# Fitting an antibody to a mixed surface on thymidylate kinase

How do you bind a surface that is charged and greasy at once? That was the problem at this site on Photobacterium thymidylate kinase, where glutamates and arginines lay among leucines and phenylalanines. A buried charge needs a partner to replace the water it loses, while a nonpolar patch needs a close fit, and one antibody Fv had to supply both.

The target sequence, possibly just one domain, was: MVLSECRQLMSQHSFVEARLVHDFLSAGWSIHFIDYEGNDVPLTDTYGIPCSFDSLKQAEDQVNQVGECPVRIDSLFRFAER

The starting Fv was: VH: EVQLVQSGPELKKPGASVKVSCKASGYSFTSYYINWVRQAPGQGLEWMGWINTGIGKTTYADDFKGRFVFSLDTSVSTAYLQISSLKAEDTAVYYCERESYDSNWGQGTLVTVSS VL: DIQVTQSPSSLSASVGDRVTITCITSTDVIINLNWYQQKPGKVPKLLISGASNLGPGVPSRFSGSGSGTDFTLTISSLQPEDVATYYCLQSNNDPYTFGQGTKVEIK

Backbone model:
């Protein structure tokens, strides 16, 4: 979802957490919002490509700009129990 | 500047209860998980569990299920650890830690349980 | 629960030595492994997050490597202020689990 859609869902209290996920291939960090059903909602550009950040701090700051949602460092294979 | 300031040391008898506070400042309290970590005298670190500060969901390691309760007061940006039915083996320093890229720790709270 | 085994449990080295500490996990934790430093009488401090990401303000002589089950903390040139106990923590699965710690001393 693009930033504006994520902000709208955040304002509706749709997310439990935001995961900062490392991409081994790009050496960057992506943002994945998790909703109450456990669905993974990646932050993307208008073409649906996941946004990539050069550092954890940059990714964390971006989540804070979307809204108040607990941030965690995670991997692609974290178990659903949160 | 991010700070976690914990309540002062406690001296308790077996069977009593204690409530440790962890007051956060310098950031949005509901934007980060709080972990609780125990360190018995001369021993290593032991992860107790976490609390999601946005929704209040908790998880406890097996050794901490039952007598240990995490809670929040978001109006004062404070996390709490309550320990009931205190035992001598609960004597330890208890830390709160903000789970973030730069990991912020409270100063620790010594709880001493002795007859 | 994921078991985390650190080695060695203690070591003594000279200033300037390269120091290596390892953590082995019982299950694949991908890169969800942190390293912490605790100096005597002090609170723990994050050194490395996500296996290899240097924490803010951490000297560049510290580095982390590994993925899966085998992880390494390296101090490229040991300094007097590095006397501490070092812990790894896996955060891939609840409950999170610490290694037992590695005490580092100067000869």
């Amino acid at each position: 979802m693009v930033l504006s859609e994520c902000r709208q869902l955040m304002s509706q209290h749709s997310f439990v957490e935001a995961r900062l996920v490392h991409d081994f291939l790009s050496a960057g960090w992506s943002i994945h919002f998790i909703d109450y059903e456990g669905n993974d909602v990646p932050l993307t550009d208008t073409y649906g490509i996941p946004c990539s950040f050069d550092s954890l701090k940059q990714a964390e700051d971006q989540v804070n700009q979307v809204g108040e949602c607990p941030v965690r460092i995670d991997s692609l294979f974290r178990f659903a129990e949160r | 500047e991010v700070q976690l300031v914990q309540s002062g040391p406690e001296l308790k008898k077996p069977g009593a209860s204690v409530k440790v506070s962890c007051k956060a400042s310098g950031y949005s309290f509901t934007s980060y998980y709080i972990n609780w970590v125990r360190q018995a005298p001369g021993q290593g670190l032991e992860w107790m569990g976490w609390i999601n500060t946005g929704i209040g969901k908790t998880t406890y390691a097996d050794d901490f299920k039952g007598r240990f309760v995490f809670s929040l007061d978001t109006s004062v940006s404070t996390a709490y650890l309550q320990i009931s039915s205190l035992k001598a083996e609960d004597t330890a320093v208890y830390y709160c830690e903000r789970e973030s890229y730069d990991s912020n720790w409270g100063q620790g709270t010594l709880v001493t349980v002795s007859s | 629960d994921i078991q985390v085994t650190q080695s060695p449990s203690s070591l003594s080295a000279s200033v300037g030595d390269r120091v290596t500490i390892t953590c082995i996990t019982s299950t694949d934790v991908i890169i969800n492994l942190n390293w912490y430093q605790q100096k005597p009488g002090k609170v723990p401090k994050l050194l490395i997050s996500g296996a290899s990401n240097l924490g803010p303000g951490v000297p560049s002589r510290f580095s982390g490597s590994g993925s899966g089950t085998d992880f390494t903390l390296t101090i490229s040139s040991l300094q007097p202020e590095d006397v501490a106990t070092y812990y790894c923590l896996q955060s891939n699965n609840d409950p999170y689990t610490f290694g037992q710690g590695t005490k580092v001393e100067i000869k």

Numbering ran sequentially along each chain, without an antibody numbering scheme. I'll mark antibody residues VH or VL, and all others belong to the target. Every structure and outcome here was computed, and nothing was measured at the bench.

At the outset, VH faced target E17, E60, E68 and R72, while VL covered H22, F24 and F77 and also reached R72. At each step, a script mutated the best design so far, which I'll call the parent.

## Step 1: VH N52H

VH N52H, in CDR-H2, improved the modelled interface. The asparagine had hydrogen-bonded to the backbone of target V16. Histidine kept that bond and also packed against P70, so its ring probably helped by offering a flat surface alongside a polar group. Elsewhere, VH E99 settled against R72, while VH I55 lost V16 and VL I30 lost F77. This became the parent.

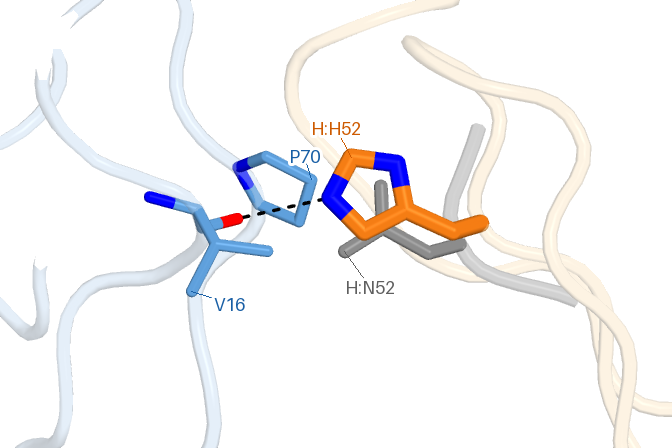
VH N52H is shown with target V16 and P70, with the old side chain gray, the new one orange and the target's residues blue. Here and below, any dashes link polar atoms that lie close in one sampled model; a bond that most other predictions lack is treated as absent in the text.

## Step 2: VH Y32H

With VH Y32H, in CDR-H1, the design ranked lower. Tyrosine had hydrogen-bonded to target E60 and N64, whereas the shorter histidine only rested against E60. VH S100 picked up a bond to E60, but VL S91 and VL Y96 lost theirs to R78. In this background, the gain apparently did not cover the losses, and the parent stayed.

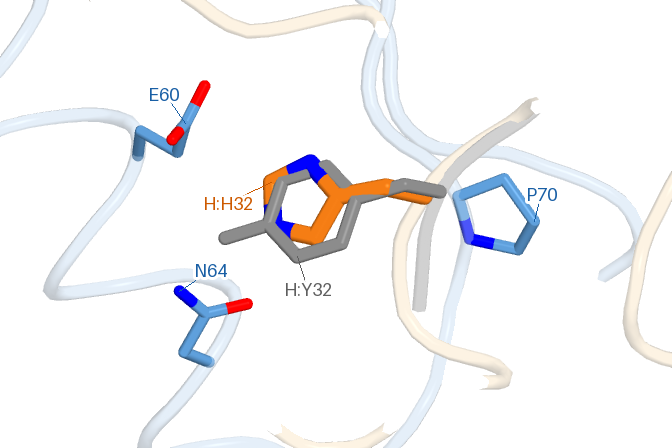
VH Y32H is shown with target E60, N64 and P70.

## Step 3: VL N92A

VL N92A, in CDR-L3, was computed to be favorable. The residue's backbone had bonded to target R78 and F79, and now bonded to S75 instead. VL N32 gained a hydrogen bond to the D74 backbone, VL I30 packed against F24, and VH S100 bonded to E60, although VL S91 and VL Y96 let go of R78. I infer that the small side chain allowed the loop to sit differently. Alanine was carried forward.

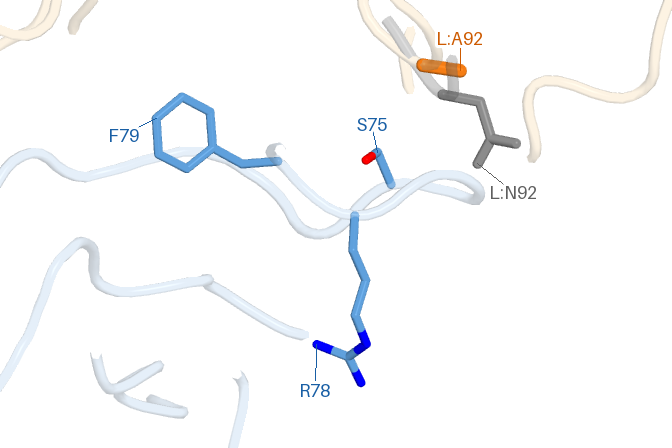
VL N92A is shown with target S75, R78 and F79.

## Step 4: VL S91A

Next door, VL S91A left the ranking essentially unchanged. Serine and alanine both merely grazed target S75, so the hydroxyl seemed to contribute little. The parent kept its serine.

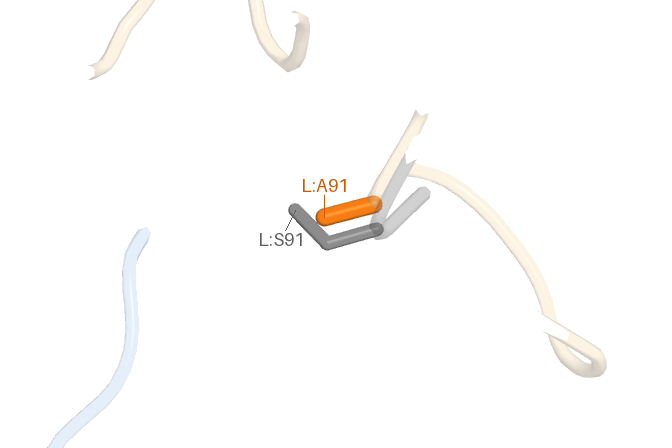
VL S91A is shown, with no target residue near enough to draw.

## Step 5: VH H52N

Reverting with VH H52N made the modelled interface deteriorate sharply. Asparagine still bonded to the target V16 backbone, but gave up the histidine's packing against P70 and, in this parent, F79. VH E99 also lost packing on R72, and VL I30 and VL I31 on F24, despite a new backbone bond between VH S31 and V71. Since both residues made the V16 bond, the ring was the likely advantage. Histidine stayed.

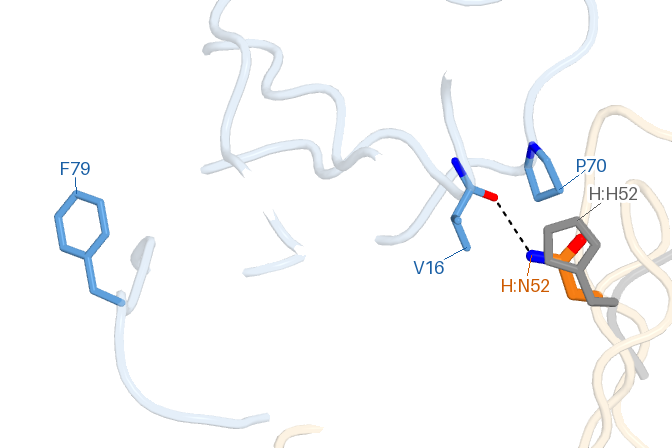
VH H52N is shown with target V16, P70 and F79.

## Step 6: VH S100M

VH S100M, in CDR-H3, ranked far lower. Serine had hydrogen-bonded to target E60, and with methionine no reliable complex was predicted. The longer side chain may not have fitted, though there was no trustworthy structure to check. The mutation was dropped.

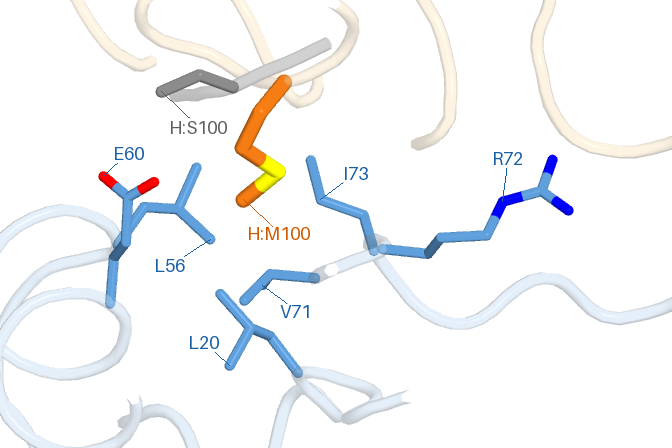
VH S100M is shown with target L20, L56, E60, V71, R72 and I73.

## Step 7: VH E99D

The neighboring mutation VH E99D was computed to be strongly unfavorable. Glutamate had packed against target R72 and formed a salt bridge with it, while aspartate left the binding mode uncertain. The charge was the same and the side chain just one carbon shorter, which suggested that reach mattered. Glutamate remained.

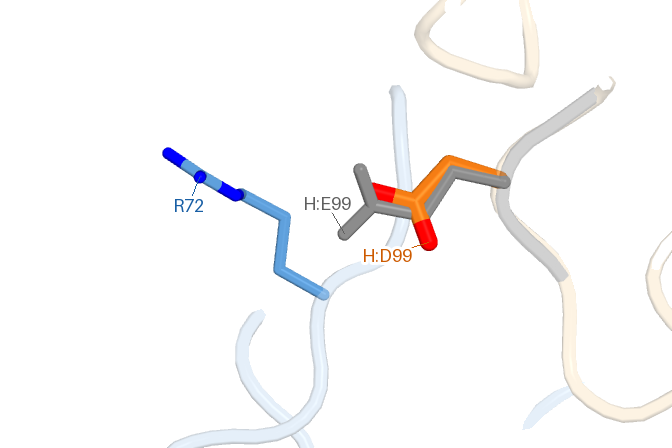
VH E99D is shown with target R72.

## Step 8: VL I31V and VL N93T

Together, VL I31V and VL N93T ranked about level with the parent. In CDR-L1, valine kept the isoleucine's contacts with target H22 and F24 but no longer reached W29. In CDR-L3, threonine lay against F77 just as asparagine had, and VL S67 gained a contact with F24. Most of the packing survived, and neither mutation was adopted.

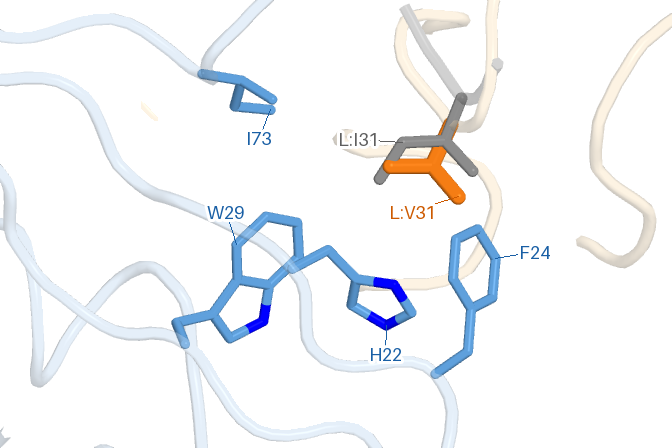
VL I31V is shown with target H22, F24, W29 and I73.

## Step 9: VL Y96G

After VL Y96G, in CDR-L3, the Fv was predicted to bind more weakly. Tyrosine had hydrogen-bonded to target R72, and glycine made no lasting contact. VL I30 also shifted from F24 and L76 to S75, and VL N32 lost its D74 bond. Glycine removed both ring and hydroxyl, so this step could not tell their roles apart. The parent stood.

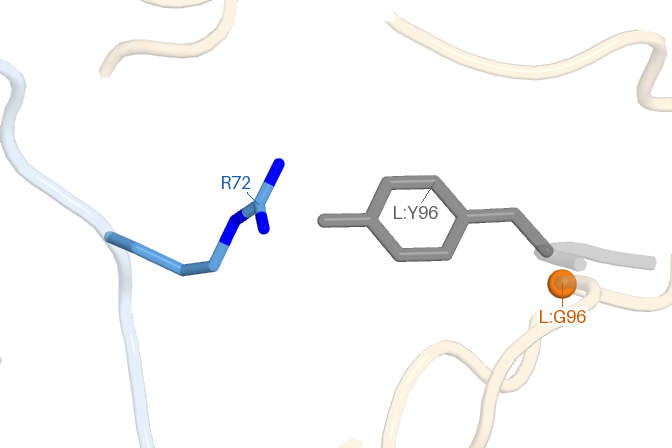
VL Y96G is shown with target R72.

## Step 10: VH Y32H and VL Y96F

Combining VH Y32H with VL Y96F improved the modelled interface. The histidine gave up the tyrosine's bonds to target E60 and N64, only brushing those residues and P70. Phenylalanine replaced a hydrogen bond to R72 with packing, a familiar arrangement for an aromatic ring and an arginine. VH H52 also gained packing on V16.

It is tempting to credit phenylalanine, since VH Y32H alone had ranked lower. But that was in a different parent, and VL Y96F was never tried alone. Both mutations went forward.

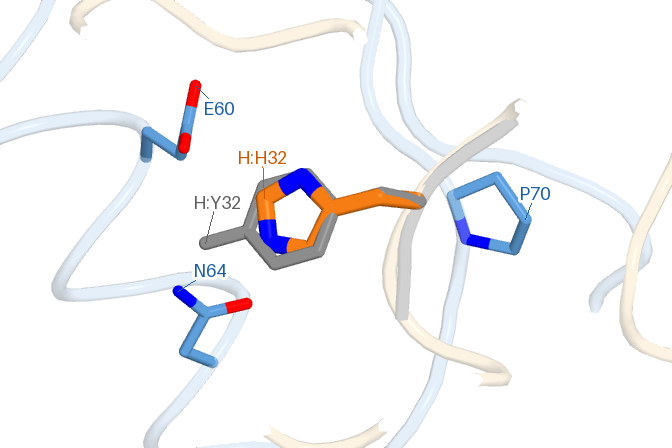
VH Y32H is shown with target E60, N64 and P70.

## Step 11: VH W50Q and VL N93D

The pairing of VH W50Q and VL N93D ranked far lower. The CDR-H2 tryptophan had packed against target R72 and F79, whereas glutamine offered only a hydrogen bond to R72. VH H52 and VH I55 lost F79 too, and VH H52 lost V16, although VH H32 gained packing on E60. The aspartate kept the asparagine's F77 contact. I suspect the lost packing around F79, but the added charge could also have hurt. Both were discarded.

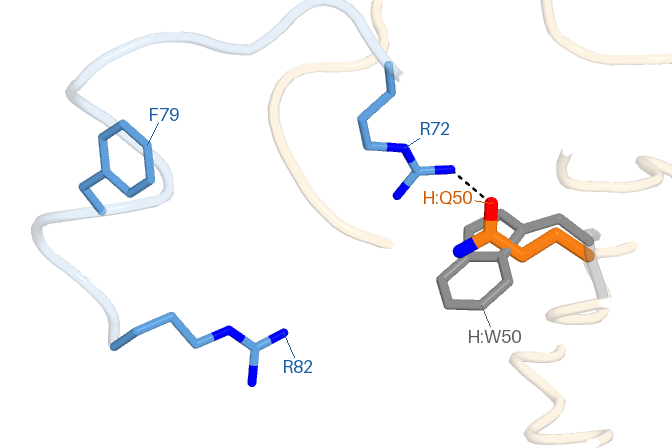
VH W50Q is shown with target R72, F79 and R82.

## Step 12: VH Y33P

VH Y33P, in CDR-H1, proved highly unfavorable in the computation. Tyrosine had bonded to target E17 while lying against P70 and R72. With proline, the Fv could not be placed dependably. Proline lacks both the aromatic face and the hydroxyl, and it constrains the backbone, so any of these could have been responsible. Tyrosine was retained.

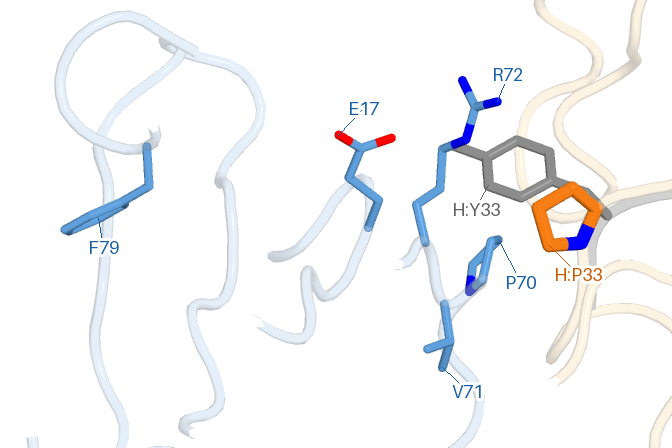
VH Y33P is shown with target E17, P70, V71, R72 and F79.

## Step 13: VH Y101N and VL I31H

The modelled interface deteriorated greatly with VH Y101N and VL I31H. The CDR-H3 tyrosine had covered target L56, K57 and E60 on a helix, bonding to E60 through its backbone, and the isoleucine had packed against H22, F24 and W29. The double mutant gave no credible complex. Two packing residues had become more polar at once, so neither could be singled out, and the parent was kept.

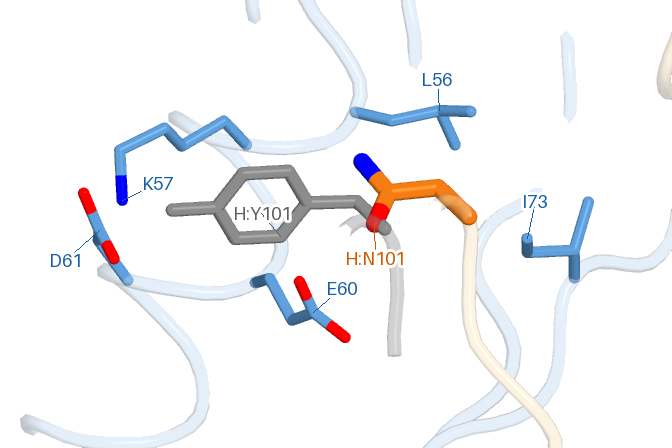
VH Y101N is shown with target L56, K57, E60, D61 and I73.

## Step 14: VL S49Y

A framework mutation, VL S49Y, ranked much lower than the parent. Serine had made only glancing contact with target L56 and I73, and tyrosine left the docking unresolved. Perhaps there was no room for a ring, but the contacts did not establish that. Serine stayed.

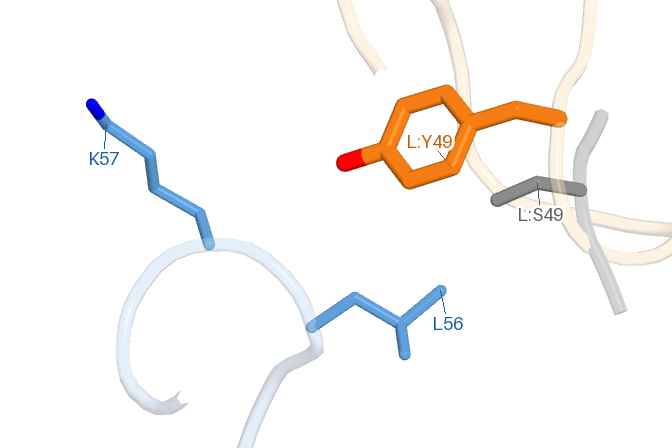
VL S49Y is shown with target L56 and K57.

## Step 15: VH H32Y and VH S100K

With VH H32Y and VH S100K, binding was predicted to be much weaker. The restored tyrosine skimmed target N64, E68, C69 and P70 without recovering its earlier hydrogen bonds. Lysine might have paired with E60, yet it lost the serine's bond and found no stable partner. VH H52, VH I55 and VH K57 all lost F79, while VL I30 gained S75. The two mutations' effects could not be separated, and neither was kept.

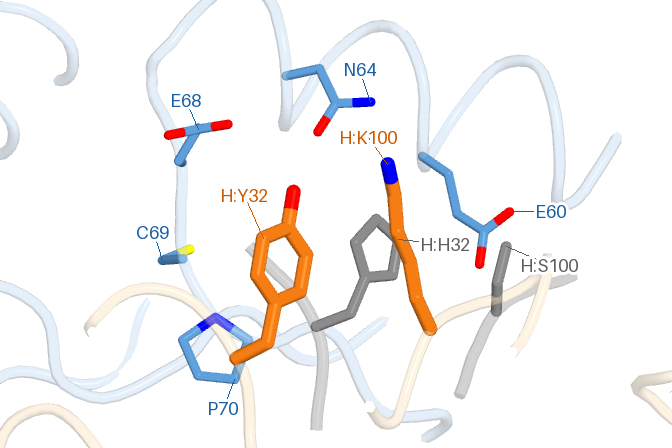
VH H32Y and VH S100K are shown with target E60, N64, E68, C69 and P70.

## Step 16: VH S100H and VL N93L

VH S100H with VL N93L was also computed to be very unfavorable. Histidine preserved the bond to target E60 and added packing there, while leucine lost the asparagine's F77 contact. New hydrogen bonds joined VH Y101 to E60 and VH S31 to V71, but VH S28 lost packing on E68, and VH H52 and VH I55 on F79. Extra bonds thus did not guarantee a better design. The pair was set aside.

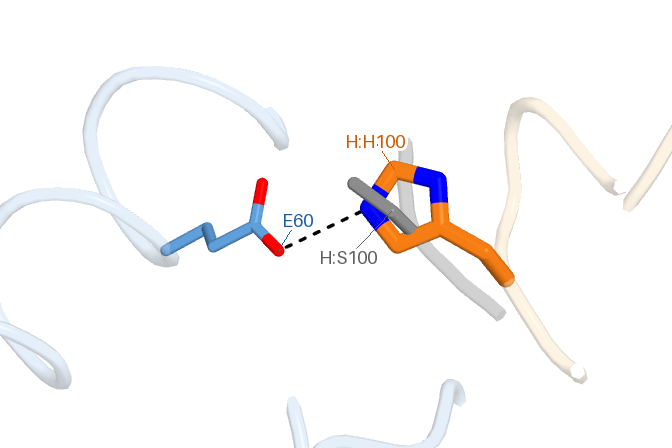
VH S100H is shown with target E60.

## Step 17: VH S100N

On its own, VH S100N ranked far lower. Asparagine scarcely reached target E60, where serine had bonded. VH Y101 lost its backbone bond to E60, and VH H52 lost F79. Every replacement tried here was larger than serine, so limited space was a plausible common cause, though lysine and histidine had come with second mutations. The parent was unchanged.

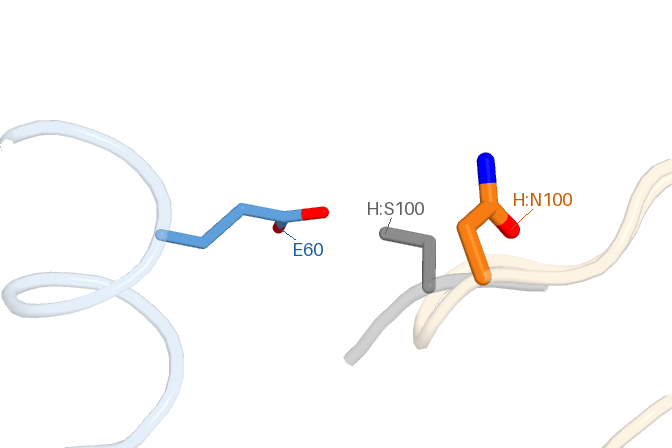
VH S100N is shown with target E60.

## The resulting design

The best design came from step 10 and carried VH Y32H, VH N52H, VL N92A and VL Y96F. It ranked far higher than the start, with a confidently predicted interface.

Its sequence was: VH: EVQLVQSGPELKKPGASVKVSCKASGYSFTSHYINWVRQAPGQGLEWMGWIHTGIGKTTYADDFKGRFVFSLDTSVSTAYLQISSLKAEDTAVYYCERESYDSNWGQGTLVTVSS VL: DIQVTQSPSSLSASVGDRVTITCITSTDVIINLNWYQQKPGKVPKLLISGASNLGPGVPSRFSGSGSGTDFTLTISSLQPEDVATYYCLQSANDPFTFGQGTKVEIK

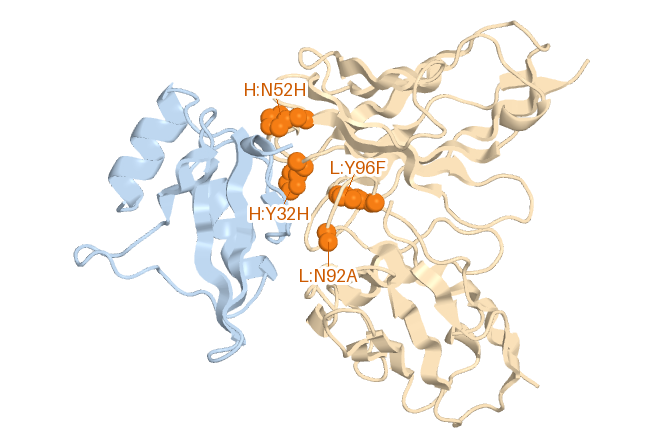
The whole final complex is shown with the target pale blue, the binder pale orange and the side chains that differ from the start as orange spheres.

## What this target wanted

The predictions favored surrounding target R72 with a full-length glutamate at VH 99 and aromatic rings at VH 33, VH 50 and VL 96. They favored histidine at VH 52, which combined a bond to the V16 backbone with packing on P70 and F79. At the helix bearing E60, they favored a small serine at VH 100 beside the broad tyrosine at VH 101.

On VL, alanine was preferred to asparagine at 92, where it packed against target L76, and branched nonpolar residues at 30 and 31 covered the F24 patch. VH S28 and VH T30 bonded to E68, and VL D94 paired with R82, but those positions went untested.

The changes to avoid, by these predictions, were enlarging VH 100 or VL 49, shortening VH 99 and stripping away the rings around R72. Above all, a new hydrogen bond was no reason to accept a design that lost its packing around target F79.